Q: A methionine sits among acidic neighbours on a helix of the target, a bacterial flavodoxin-like domain-containing protein.

The target's sequence is: MNPVTILFGTESGNSEMVADDLCSALERSGIKGEVFGMEDYHIDDLPNQELIFIVTSTYGEGDLPETTEPFFAALTAAKPDLSSTKFAAFGLGDSSYETYNQGIGTLSAALTEYGATQLGSTGYHDASSGLDPSAVALDWLESIPVPTDA

The starting 66-residue minibinder is: SKKFRAKIQAFFARFLAEFKQSPYYQIVIAQYEKLVAVLNNDDATLKDVEAAQIKLYELIRKYRGQ

How do they meet?

A: All structures and outcomes here are computed, with nothing measured experimentally. On binder helix 1, Phe11 rests against that methionine, Met17, while Lys7 and Arg14 pair with target acids. Binder helix 3 covers the target's Thr10 to Gly13 loop. Each trial builds on the best design so far and is compared with it.

Q: What does E50N do?

A: It is expected to be a much weaker binder. Glu50, on binder helix 3, lies against target Tyr59 and near Glu11. Removing a like charge might seem helpful, yet the variant cannot be placed reliably, and the contacts don't explain why.

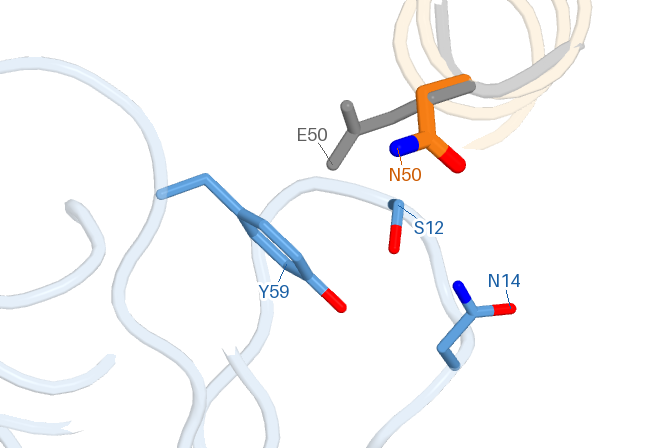
E50N overlaid on the earlier pose, with the old side chain gray, the new one orange, and target Ser12, Asn14 and Tyr59 blue. Throughout, dashed lines are the polar contacts of just the one model drawn; only those that persist from model to model count as bonds in the text.

Q: And K7R+F12Y+K47R+I54T?

A: The calculation strongly disfavors it. Originally, binder Lys7 pairs with target Asp21 and Asp132, Lys47 hydrogen-bonds to target Tyr97, and Ile54 touches the target loop, which Phe12 grazes. No dependable complex emerges, and no single swap can be blamed.

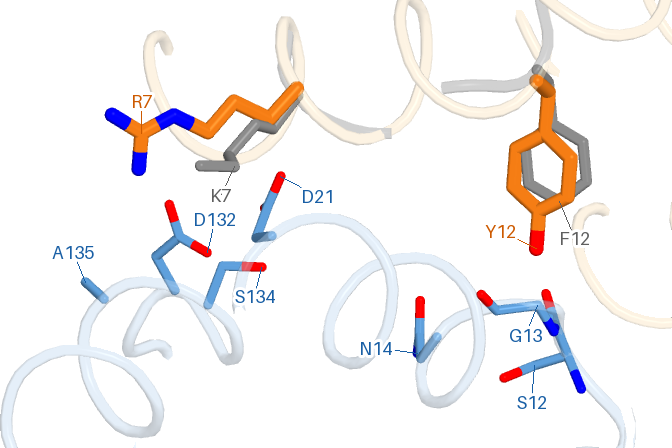
K7R and F12Y on the earlier pose, near target Ser12, Asp21 and Asp132.

Q: What about I54K?

A: It comes out far behind in the prediction. Binder Ile54 sits against target Glu11 and Ser12. Lysine could in principle suit that acid, but its placement is uncertain, leaving the loss unexplained.

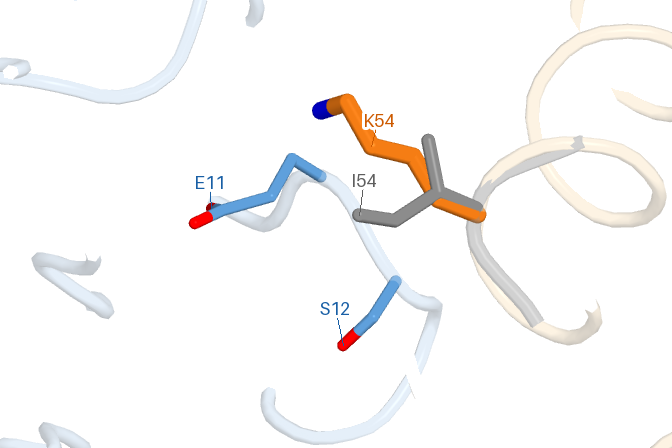
I54K on the earlier pose, beside target Glu11 and Ser12.

Q: How does F11K+F12H+F15Y+Q53H fare?

A: It is much less likely to bind, by the model. The swaps replace binder Phe11, which covers target Met17, and Gln53, which hydrogen-bonds to target Asn14, plus two marginal rings. No clear binding arrangement remains, and their effects cannot be separated.

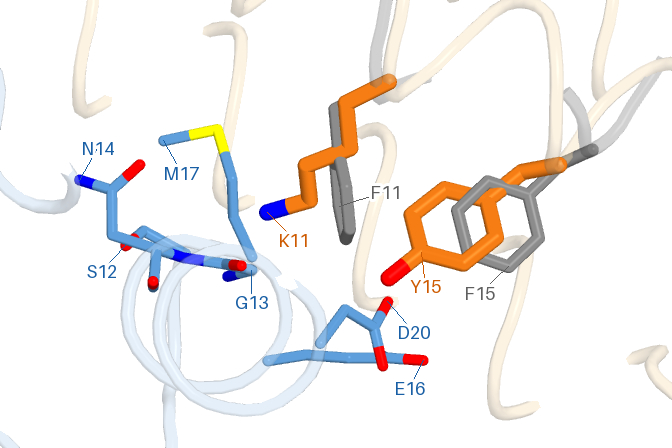
F11K and F15Y on the earlier pose, near target Glu16 and Met17.

Q: What happens with E58K?

A: This swap is expected to enhance affinity and is kept. Glu58, on binder helix 3, has no lasting contact, and lysine only brushes target Glu66. Reversing the charge probably suits this acidic surface, even though binder Arg14 loses its salt bridge to target Glu16.

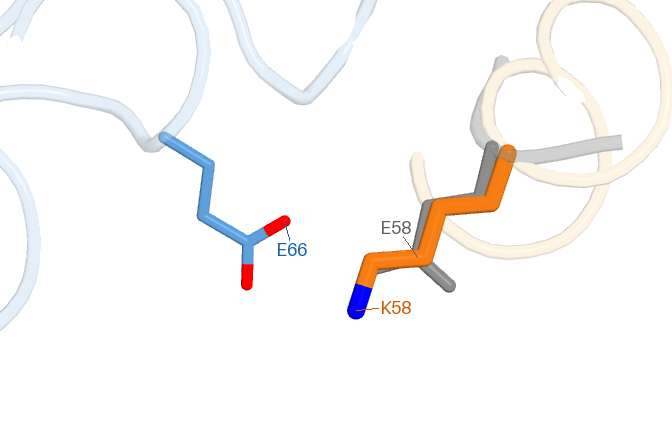
E58K beside target Glu66.

Q: And K7E?

A: Affinity is expected to fall sharply. Binder Lys7 now pairs with target Asp21 and touches Met17 and Asp132. The variant has no trustworthy placement, plausibly because those aspartates repel glutamate.

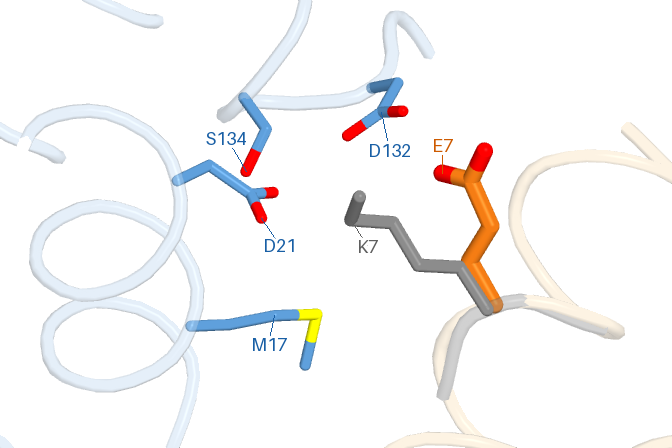
K7E on the earlier pose, near target Met17, Asp21 and Asp132.

Q: What does K47T change?

A: The prediction is about level, so lysine stays. Threonine gives up the hydrogen bond from binder helix 3 to target Tyr97, suggesting that bond contributes little.

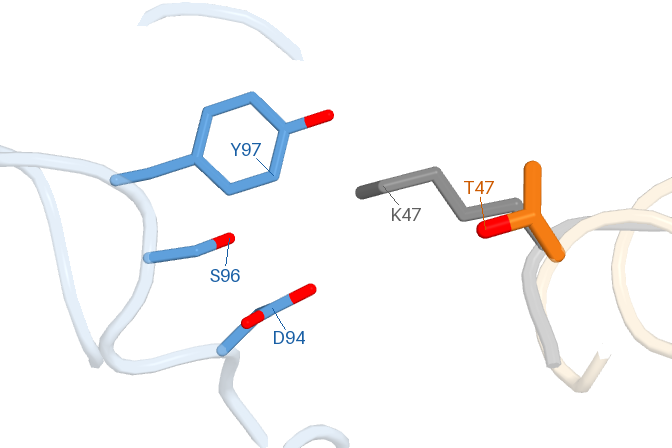
K47T near target Asp94, Ser96 and Tyr97.

Q: How about F15K?

A: It is expected to be a much stronger binder and is carried forward. On binder helix 1, phenylalanine only skims target Glu16, whereas lysine forms a salt bridge with it. Binder Arg64 also gains bridges to target Glu39 and Asp40, and Lys7 a hydrogen bond to target Ser134. These gains apparently outweigh some lost packing against target Met17 and Glu11.

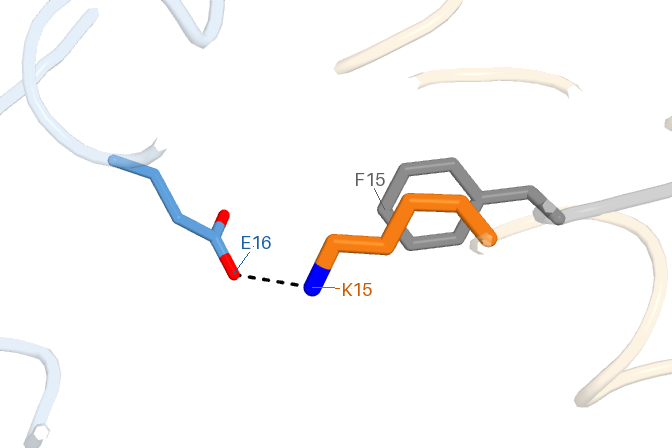
F15K beside target Glu16.

Q: And K3G+Q21N+I29K+Y32F?

A: The set comes out ahead in the prediction, and all four are kept. These binder positions lie in helix 1, a loop and helix 2, with no persistent target contact before or after. The contacts don't explain the gain, and no swap can be credited alone.

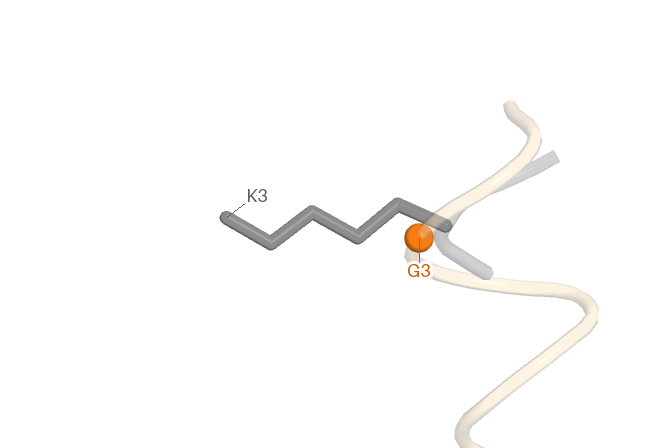
K3G, with no target residue close enough to draw.

Q: What does F4Y do?

A: The calculation has no real preference, so phenylalanine stays. Either ring on binder helix 1 lies against target Asp132 and Pro133. Tyrosine adds a hydrogen bond to target Asn14, and binder Leu46 reaches target Gly130, without evident benefit.

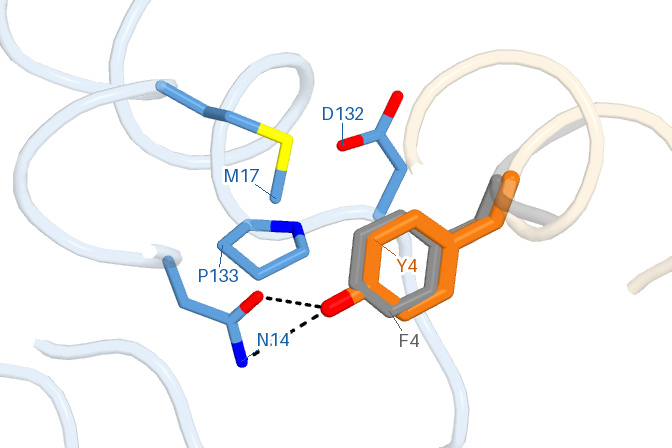
F4Y near target Asn14, Asp132 and Pro133.

Q: What about Y57Q?

A: It is expected to reduce affinity. Tyr57, on binder helix 3, spans target Thr10 through Gly13 and hydrogen-bonds to Glu16. Glutamine keeps only Glu11 and Ser12, so the ring's breadth and the hydroxyl's reach probably matter.

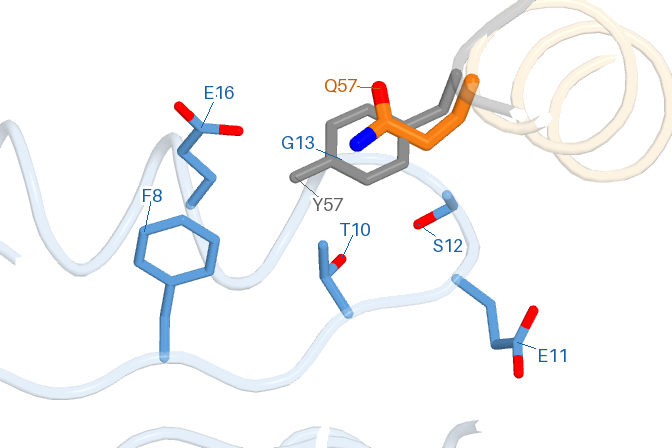
Y57Q near target Thr10 through Gly13 and Glu16.

Q: How does S1Q+K15D+E50L+I54N fare?

A: By the model, it is far less likely to bind. Binder Ser1 and Glu50 make only glancing contacts, while Ile54 touches target Glu11, Ser12 and Tyr59. Replacing binder Lys15 with aspartate may repel target Glu16, but four swaps and an uncertain complex leave the cause open.

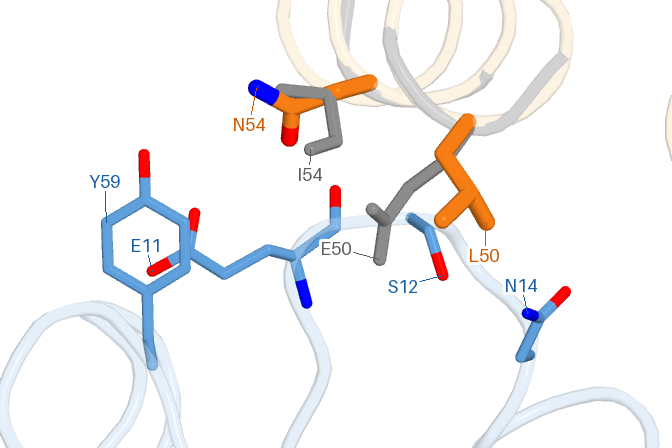
I54N and E50L on the earlier pose, near target Glu11, Ser12 and Tyr59.

Q: And I54T alone?

A: Predicted affinity is essentially unchanged, and isoleucine stays. The smaller threonine keeps target Glu11 but lets go of Ser12 and Tyr59, so that packing seems dispensable in this design.

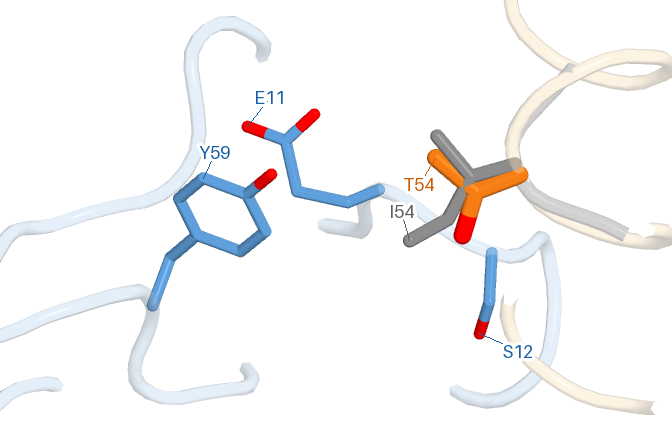
I54T near target Glu11, Ser12 and Tyr59.

Q: What happens with K15S?

A: The calculation disfavors it. Serine is short and uncharged, and the salt bridge to target Glu16 disappears, along with binder Arg64's bridges to target Glu39 and Asp40. Those losses likely explain the drop.

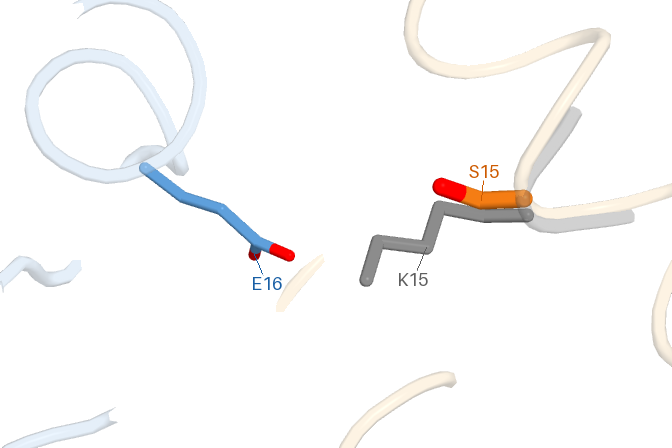
K15S beside target Glu16.

Q: How about I54R?

A: It comes out about even in the prediction and is not kept. Arginine touches target Glu11 and Ser12 without forming a salt bridge, and loses Tyr59. Lysine fared much worse here, but in the starting design, so positive charge alone seems an inadequate explanation.

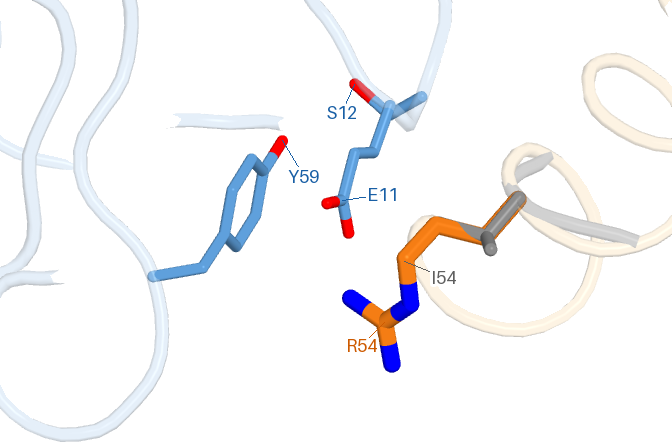
I54R near target Glu11, Ser12 and Tyr59.

Q: And K15Y?

A: This variant is expected to be a weaker binder. Tyrosine touches target Glu16 and hydrogen-bonds to it, but the charge pair is gone, and binder Arg64 again loses its bridges. Contact alone apparently cannot replace the positive charge.

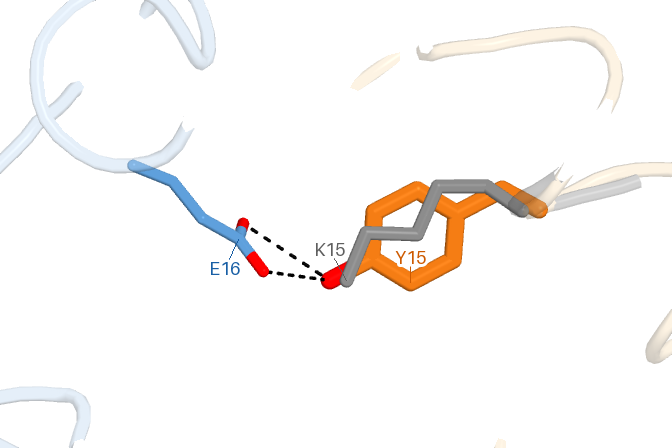
K15Y beside target Glu16.

Q: What does I54E do?

A: It is about as likely to bind, by the model, and isoleucine remains. Glutamate loses target Tyr59 but still lies against Ser12 and, despite the like charge, Glu11. This binder position seems tolerant in the best design so far.

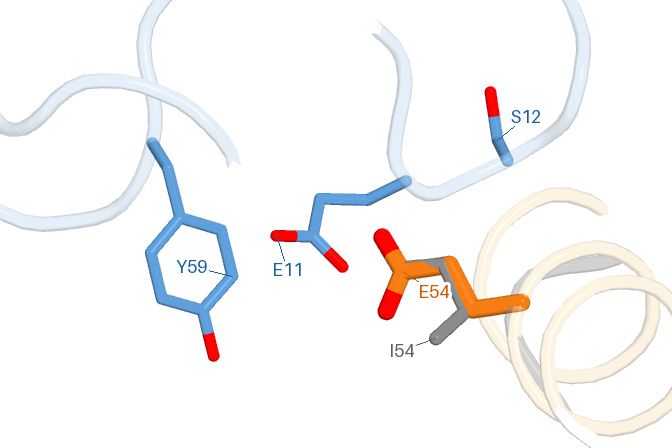
I54E near target Glu11, Ser12 and Tyr59.

Q: What about Y24H?

A: Expected affinity stays about the same, and the swap is not kept. Neither side chain engages the target steadily from this binder loop.

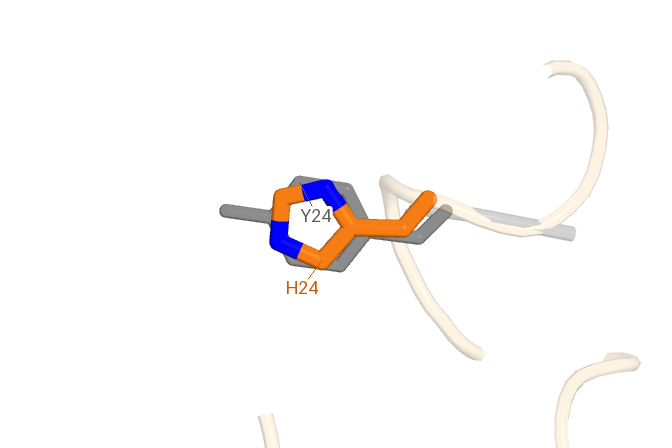
Y24H, with no target residue close enough to draw.

Q: Which design is best overall?

A: The one carrying K3G+F15K+Q21N+I29K+Y32F+E58K, which is expected to be a much stronger binder than the start and has a confidently modelled interface.

Its sequence is: SKGFRAKIQAFFARKLAEFKNSPYYQIVKAQFEKLVAVLNNDDATLKDVEAAQIKLYKLIRKYRGQ

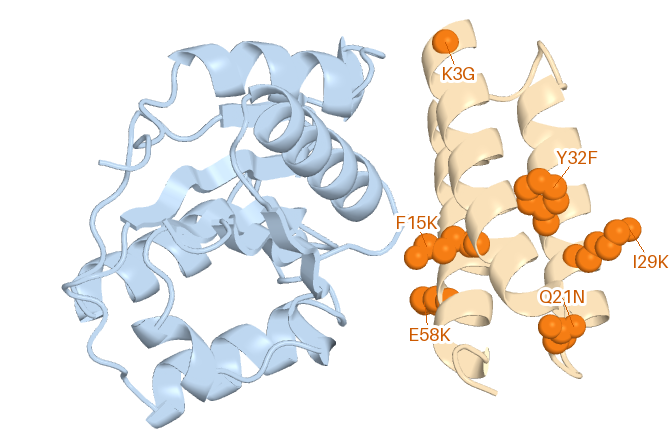
The final complex, with the target pale blue, the binder pale orange, and side chains that differ from the start as orange spheres.

Q: What does this target want from a binder?

A: The predictions favor positive side chains facing its acids. The clearest case is binder Lys15 against target Glu16, where phenylalanine, serine and tyrosine all trail lysine. Binder Lys7 pairs with target Asp21 and Asp132, and lysine is preferred to glutamate at binder position 58. Binder Arg61 and Arg64 bridge to the target's Glu39 and Asp40 patch, though neither is varied.

Aromatic rings supply much of the modelled packing: binder Tyr57 across the target's Thr10 to Gly13 loop, Phe11 on target Met17, and phenylalanine or tyrosine at position 4 on target Pro133. Binder Gln53 hydrogen-bonds to target Ser12 and Asn14, though neither it nor Phe11 is swapped alone.

Within the binder, the calculations argue against an acid at position 7, a neutral residue at 15 and glutamine at 57. Asparagine at 50 and lysine at 54 are strongly disfavored in the starting design, although position 54 accepts threonine, arginine or glutamate in the final one.